User: How does a small binder grip a site that mixes exposed aromatic and aliphatic side chains with so much positive charge? The target is a DUF2087 domain-containing protein from Frigidibacter.

Target sequence: MLDKTITNALLALRAQIIRENLDGLEHVNALLIQRGIDPAAQHVRRKIPVDSCKQREVKMIVLEALRGGAKRPAEIGAHFIACKPEVAPDRAMLRVYRAIYKMRDGGAVVKDGGAWRLAQ

Starting design, a 93-residue minibinder: SEELLALIREFKPRFEELLEAGNQDGGVELVRSFKSEVEALKENAEDPNLYEDMANMLGFMAEEIESASSDEEVTQAMRILIQTLDDYEAENQ

Computed backbone of the complex, before any changes:
């Protein structure tokens, strides 16, 4: 049986997901746990942010905050913190600014004075 | 990249000094100066993509600082910038 080979492939995939901030970490962790391997005991060279909020989740929260109209970054951050109280406030604000940057680049939001609004 | 880390180590203390001194007015110019230095590295790089995201993020942060409506908003944007640089250093040694 190639059980050790499969386990090593899952560990390598997990490391890649963490390094590259990809989707699927929860599924790989579940597979490792099913095989008796504690994902929390695995060391990955790259420092992992304390929060576990996925980038897609952050974008959805920002979109929700803006559905009521233009919002300043601090207002969007307050909404994000309400949705994700486990995230430290300074990390929440970093995630919000990064999400706005990417969403502006993609055309989903536009700047309206010092605030941000949905482009449509 | 060793060159970008060197620039970060040069500029980050200058941002920290502005923030500690409460000097709200110098931030935009310092960010744009830093962005210019990153763009100079990009033009000479074998892989310009290593610098492109940083240069674009610095441009974005300069706009956020410039459009801020209060000293508190400038301070927040500058703290976010410093934290971004801290994260880069931590990830790249």

Reply: It has to cover nonpolar surface while leaving nearby charges with partners or water. The binder's third helix lays Asn56, Met57, Phe60 and Met61 over a patch formed by target Tyr97, Ile100, Tyr101 and Trp116, and its fourth helix covers target Met93 and Leu94. Around them, binder carboxylates meet target Arg72, Arg91, Arg104 and Lys111. Every structure and outcome here is computed, and none is measured.

User: How does I80N compare with the starting design?

Reply: I80N is predicted to underperform it by a wide margin. Binder Ile80, on the fourth helix, rests against target Met93, Leu94 and Tyr97, and with Asn no reliable complex emerges. An amide there probably gives up water without finding hydrogen-bond partners.

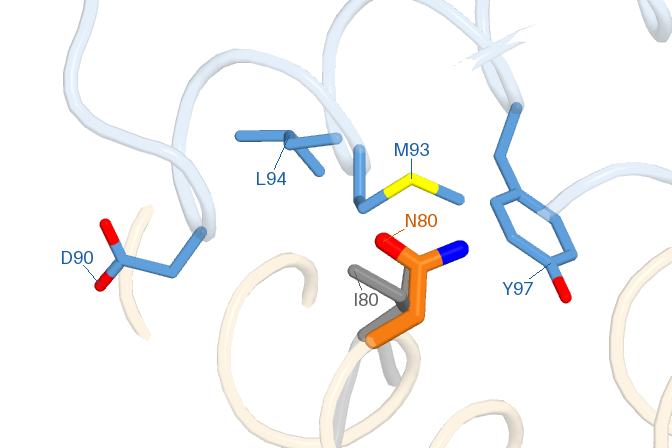
I80N overlaid on the earlier pose near target Met93, Leu94 and Tyr97, with the old side chain gray, the new one orange and target residues blue. These views use one predicted model apiece and draw its polar contacts as dashes; the text counts only contacts that most of the models share.

User: Is the interaction likely to be reinforced by N56Q+Q76A+E91W?

Reply: No, it is likely undermined. The binder adopts a different pose, in which Gln56 hydrogen-bonds to target Arg98 where Asn56 lay against Tyr101. Ala76 loses the contact with target Met93, while Trp91 reaches target Ala88, Pro89 and Asp90, where Glu had no lasting partner. The new contacts apparently do not repay the rearrangement, though no single mutation can be blamed.

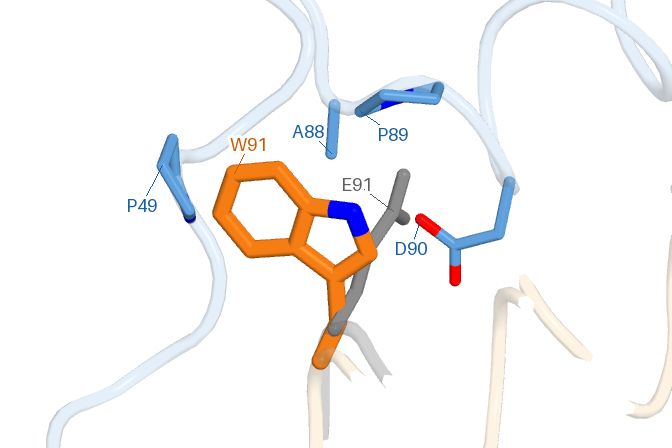
E91W near target Ala88, Pro89 and Asp90, with the old binder overlaid on the new pose.

User: Would N56L+M61L+S69E be a gain or a loss?

Reply: A predicted loss, with no dependable placement. The mutations alter binder Asn56 against target Tyr101, Met61 against target Tyr97, and the loop residue Ser69, which hydrogen-bonds to target Arg72. Branched Leu may fit less well than flexible Met, but the effects cannot be separated.

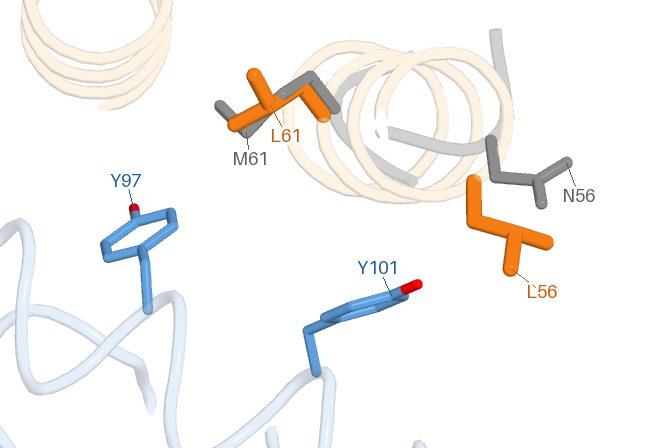
N56L and M61L beside target Tyr97 and Tyr101.

User: After A77Q, how well does the binder bind?

Reply: Far less well, according to the prediction. Binder Ala77, on the fourth helix, only grazes target Tyr97, yet Gln leaves the complex without a credible arrangement. That light contact may mark a tight space with no room for a longer, polar side chain.

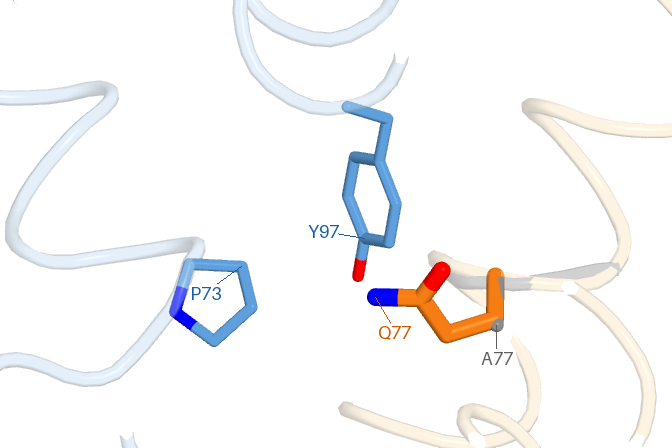
A77Q overlaid on the earlier pose near target Pro73 and Tyr97.

User: How does N56G measure up?

Reply: N56G is predicted to outperform the starting design by a wide margin, and this variant becomes the working design. Binder Asn56 lay against target Tyr101, whereas Gly hardly reaches it. Less contact does not itself explain the gain. Possibly Asn is an awkward neighbour for the ring, and removing it lets the helix settle.

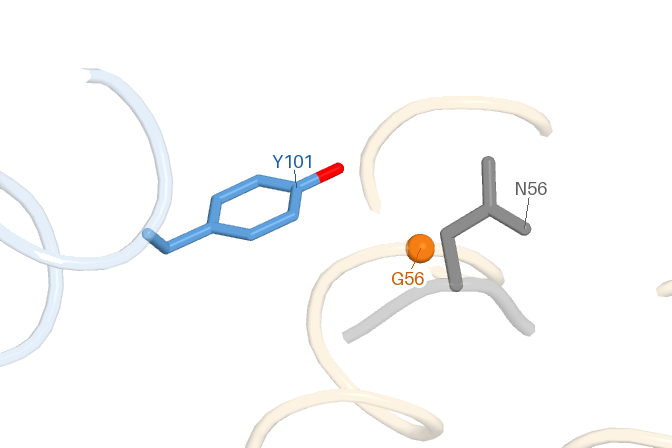
N56G beside target Tyr101.

User: Does T84I+A90N+N92S strengthen the interaction?

Reply: No, it is likely left as is, so these mutations are not kept. Binder Ile84 makes fuller contact with target Leu94 than Thr did, and binder Gln83 gains a hydrogen bond to target Arg91. Positions 90 and 92 lose their faint contact with target His43. These shifts may be minor or may cancel.

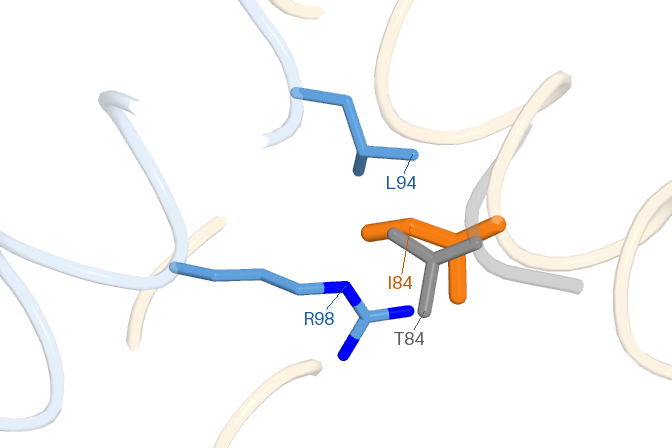
T84I near target Leu94 and Arg98.

User: Is E64D+N92Q+Q93F a gain or a loss?

Reply: A large predicted loss, with no convincing complex. Binder Glu64 lies against target Tyr97 and Trp116, hydrogen-bonds to Trp116 and forms a salt bridge with Lys111. Asp keeps the charge but is one methylene shorter, so it may not reach. Binder Asn92 and Gln93 only brush target His43, which makes E64D the main suspect without proving it.

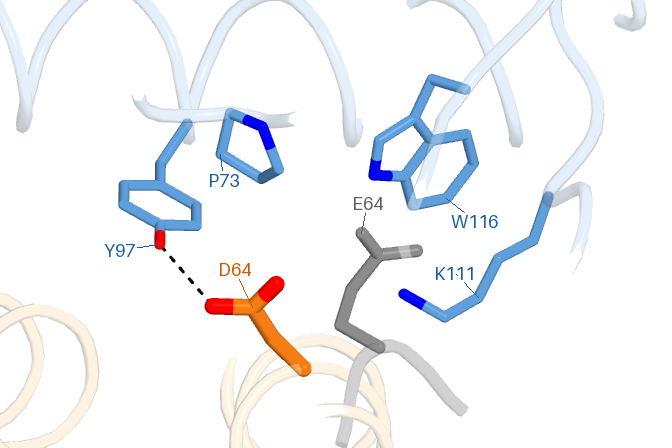
E64D among target Pro73, Tyr97, Lys111 and Trp116.

User: How well does the binder do after I80T?

Reply: Probably less well than the working design. The pose changes, and binder Thr80 just skims target Tyr97, where Ile also met Met93 and Leu94. As with Asn, a polar group seems poorly suited to this nonpolar patch.

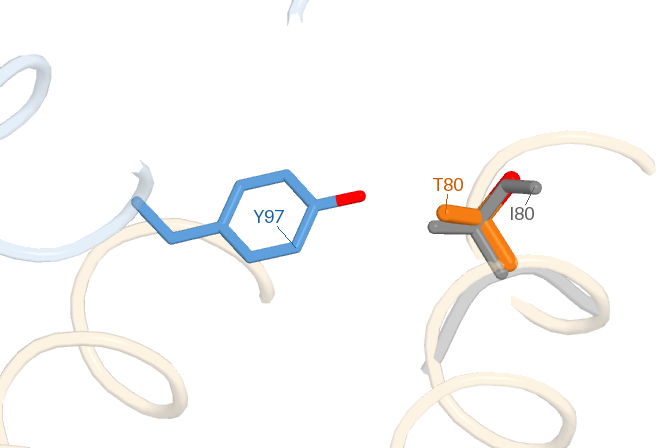
I80T beside target Tyr97, with the old binder overlaid on the new pose.

User: Evaluate M57L+F60Q+Q83R against the working design.

Reply: It is predicted to fall far short, and no trustworthy pose is found. Binder Met57 contacted target Arg98 and Tyr101, Phe60 sat among target Tyr97, Ile100, Tyr101 and Trp116, and Gln83 touched target Asp90. Swapping the central aromatic ring for an amide is a plausible cause, although Leu57, or Arg83 near an already positive surface, could contribute.

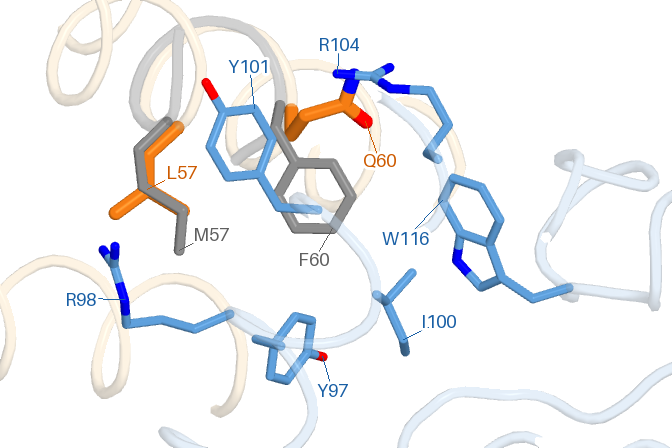
F60Q and M57L overlaid on the earlier pose near target Tyr97, Arg98, Ile100, Tyr101 and Trp116.

User: Is T84H likely to reinforce binding?

Reply: No, predicted binding stays about level, and the working design is unchanged. Binder His84 trades Thr's slight contact with target Leu94 for a hydrogen bond to target Arg98, which also gains a salt bridge from binder Asp87. Such polar contacts compete with water, which may be why they add so little.

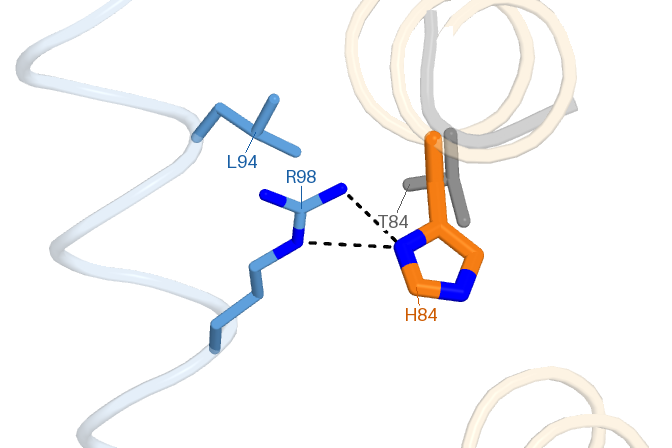
T84H near target Leu94 and Arg98, with the old binder overlaid on the new pose.

User: Would F60Y count as a gain or a loss?

Reply: A large loss in the prediction, which no longer places the binder with confidence. Tyr adds only a hydroxyl to binder Phe60, but that ring is surrounded by target Tyr97, Ile100, Tyr101 and Trp116. The hydroxyl probably lacks either room or a partner there.

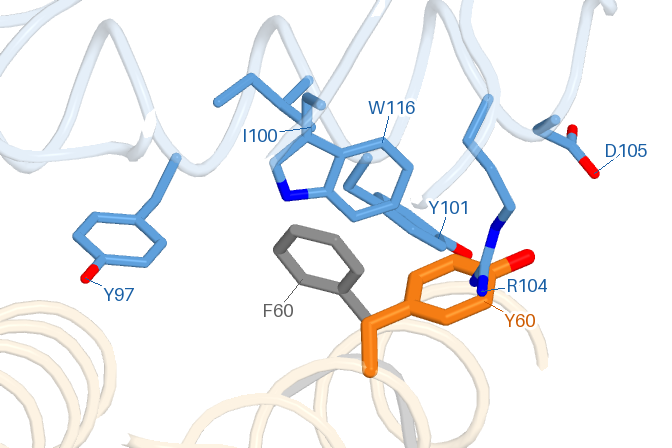
F60Y overlaid on the earlier pose near target Tyr97, Ile100, Tyr101 and Trp116.

User: What is binding like after I80A+T84H+D86E?

Reply: Probably better than before, and all three mutations join N56G in the working design. Binder Ala80 keeps target Leu94 and Tyr97 but releases Met93, and binder Ala77 now rests on Tyr97. Binder His84 and Asp87 again engage target Arg98, while position 86 has no stable target contact as Asp or Glu.

Unlike Asn or Thr, Ala shrinks position 80 without adding polarity, which may let the helix sit closer. T84H alone changed little, but the credit cannot be assigned to any one mutation.

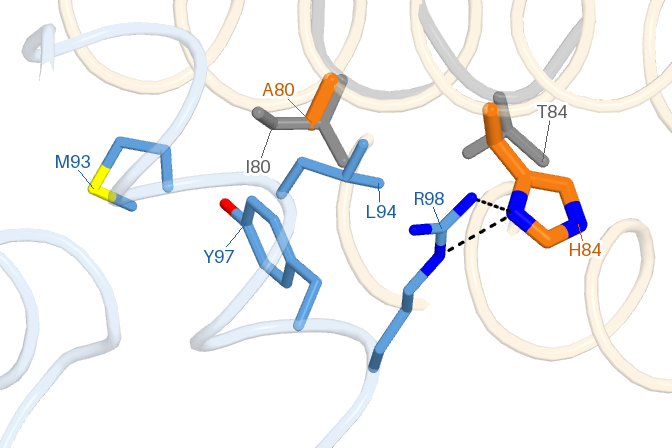
I80A and T84H near target Met93, Leu94, Tyr97 and Arg98, with the old binder overlaid on the new pose.

User: How does E73M compare with the working design?

Reply: E73M is expected to do much worse, and the bound arrangement becomes uncertain. Binder Glu73, early in the fourth helix, forms a salt bridge with Arg72 in a target loop. Met is similar in length but uncharged, so this charge pair appears to anchor that end of the interface.

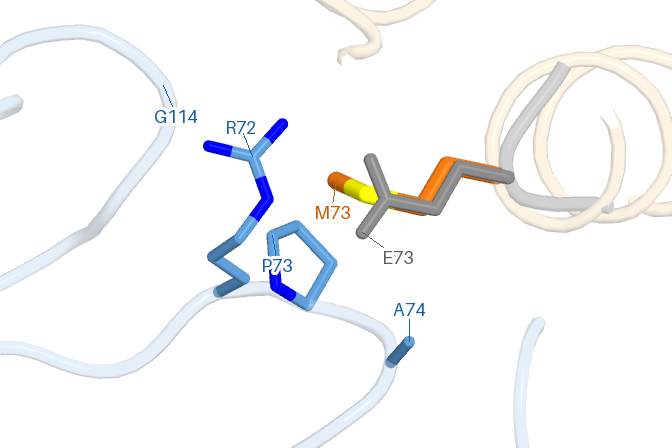
E73M overlaid on the earlier pose near target Arg72, Pro73 and Ala74.

User: Does E64T reinforce the interaction?

Reply: No, it is likely severely undermined, with no reliable complex. Thr has neither the charge that binder Glu64 offers target Lys111 nor its reach along target Tyr97 and Trp116. Together with the Asp variant, this suggests that length and charge may both matter.

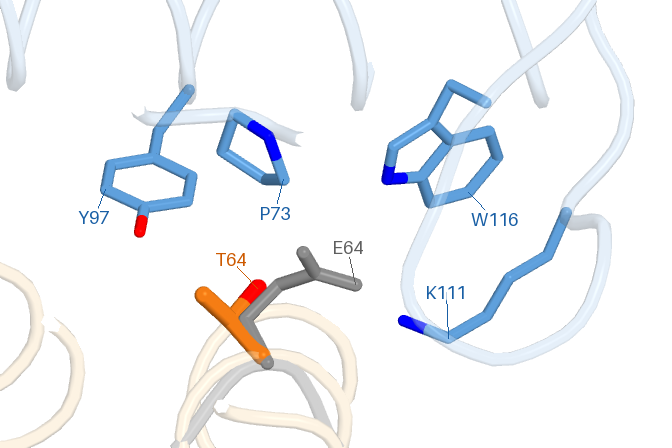
E64T overlaid on the earlier pose near target Tyr97, Lys111 and Trp116.

User: Gain or loss for G56D+E63I+A77R?

Reply: A large predicted loss, again without a credible pose. Binder Asp56 puts a charge where Gly grazed target Tyr101, Ile63 removes the salt bridge to target Arg104, and Arg77 brings bulk where Ala met target Tyr97. The last echoes A77Q, but any of the three could hurt.

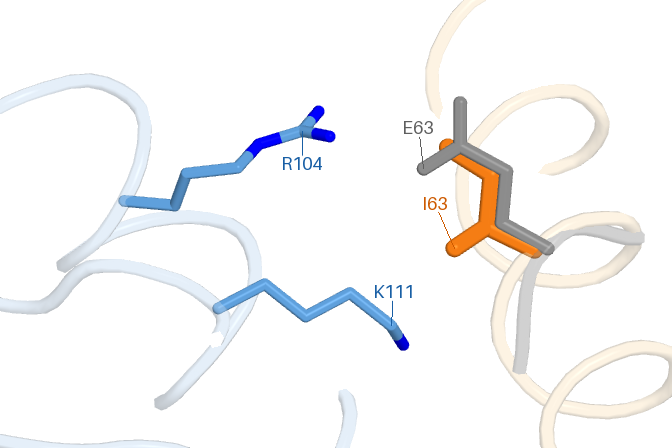
E63I overlaid on the earlier pose near target Arg104 and Lys111.

User: How well does the binder bind with G56K+H84W+A90W?

Reply: Probably about as well as before, so the variant is set aside. Binder Lys56 touches target Tyr101 as lightly as Gly did, so small size is evidently not essential there. Trp84 exchanges the hydrogen bond to target Arg98 for contact with Leu94.

Where binder Ala90 brushed target Arg46, Trp lies against Ile48 and Pro49 and hydrogen-bonds to the Lys47 backbone. Binder Glu91 also engages target Arg46 and Ile48, and binder Asn92 bonds to target His43. The larger footprint brings no net predicted benefit, perhaps because gains and losses offset each other.

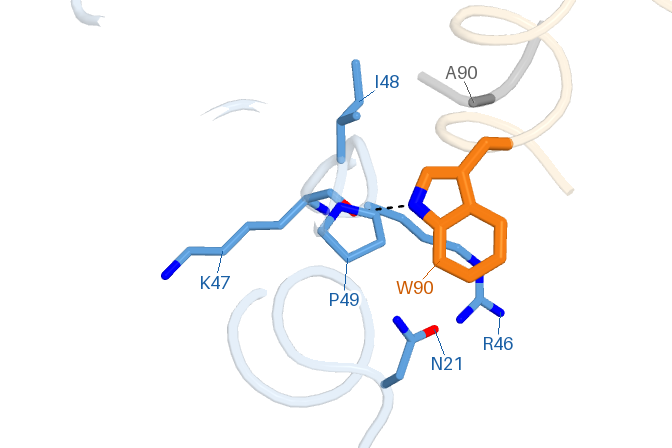
A90W near target Arg46, Lys47, Ile48 and Pro49.

User: Evaluate Q93L against the working design.

Reply: Q93L probably matches it and is not adopted. This is the binder's C-terminal residue, and neither Gln nor Leu holds a lasting contact with the target.

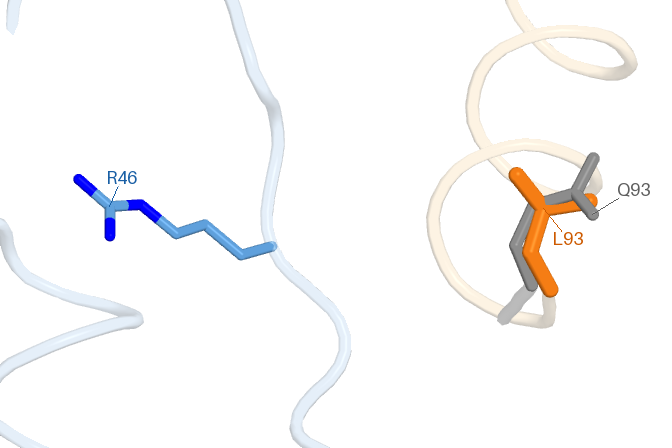
Q93L with target Arg46.

User: Which design comes out best, and what does this target want?

Reply: The best carries N56G+I80A+T84H+D86E. It is predicted to bind far better than the start, with a confidently modelled interface.

Final sequence: SEELLALIREFKPRFEELLEAGNQDGGVELVRSFKSEVEALKENAEDPNLYEDMAGMLGFMAEEIESASSDEEVTQAMRALIQHLEDYEAENQ

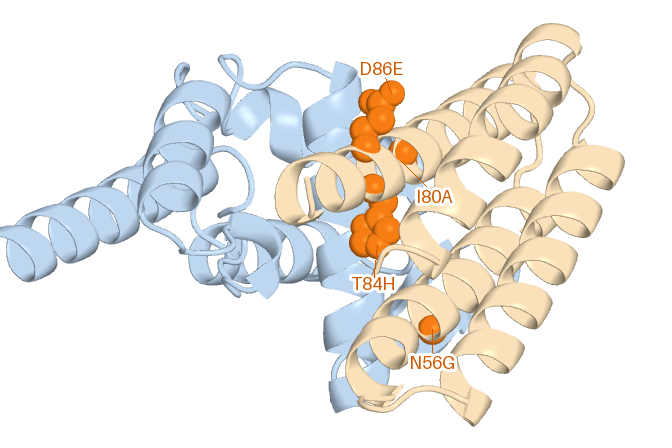
The final complex, with the target pale blue, the binder pale orange and side chains that differ from the start as orange spheres.

The predictions favor a close-fitting nonpolar centre. Binder Phe60 fills the space among target Tyr97, Ile100, Tyr101 and Trp116, flanked by binder Met57 and Met61. Small Ala side chains suit binder positions 77 and 80, facing target Tyr97 and Leu94, and Gly is preferred over Asn at 56, beside target Tyr101.

Around that centre, they favor carboxylates with enough reach, above all binder Glu64 for target Lys111 and Trp116, and binder Glu73 for target Arg72. Binder Glu63 pairs with target Arg104, and binder Asp87 with target Arg91 and Arg98, though neither is tested alone. Binder position 84 and the C-terminal end appear tolerant.

They disfavor polar groups at binder positions 60 and 80, long side chains at 77, shortening Glu64 and neutralizing Glu73. Extra contacts at the edge do not by themselves improve predicted binding.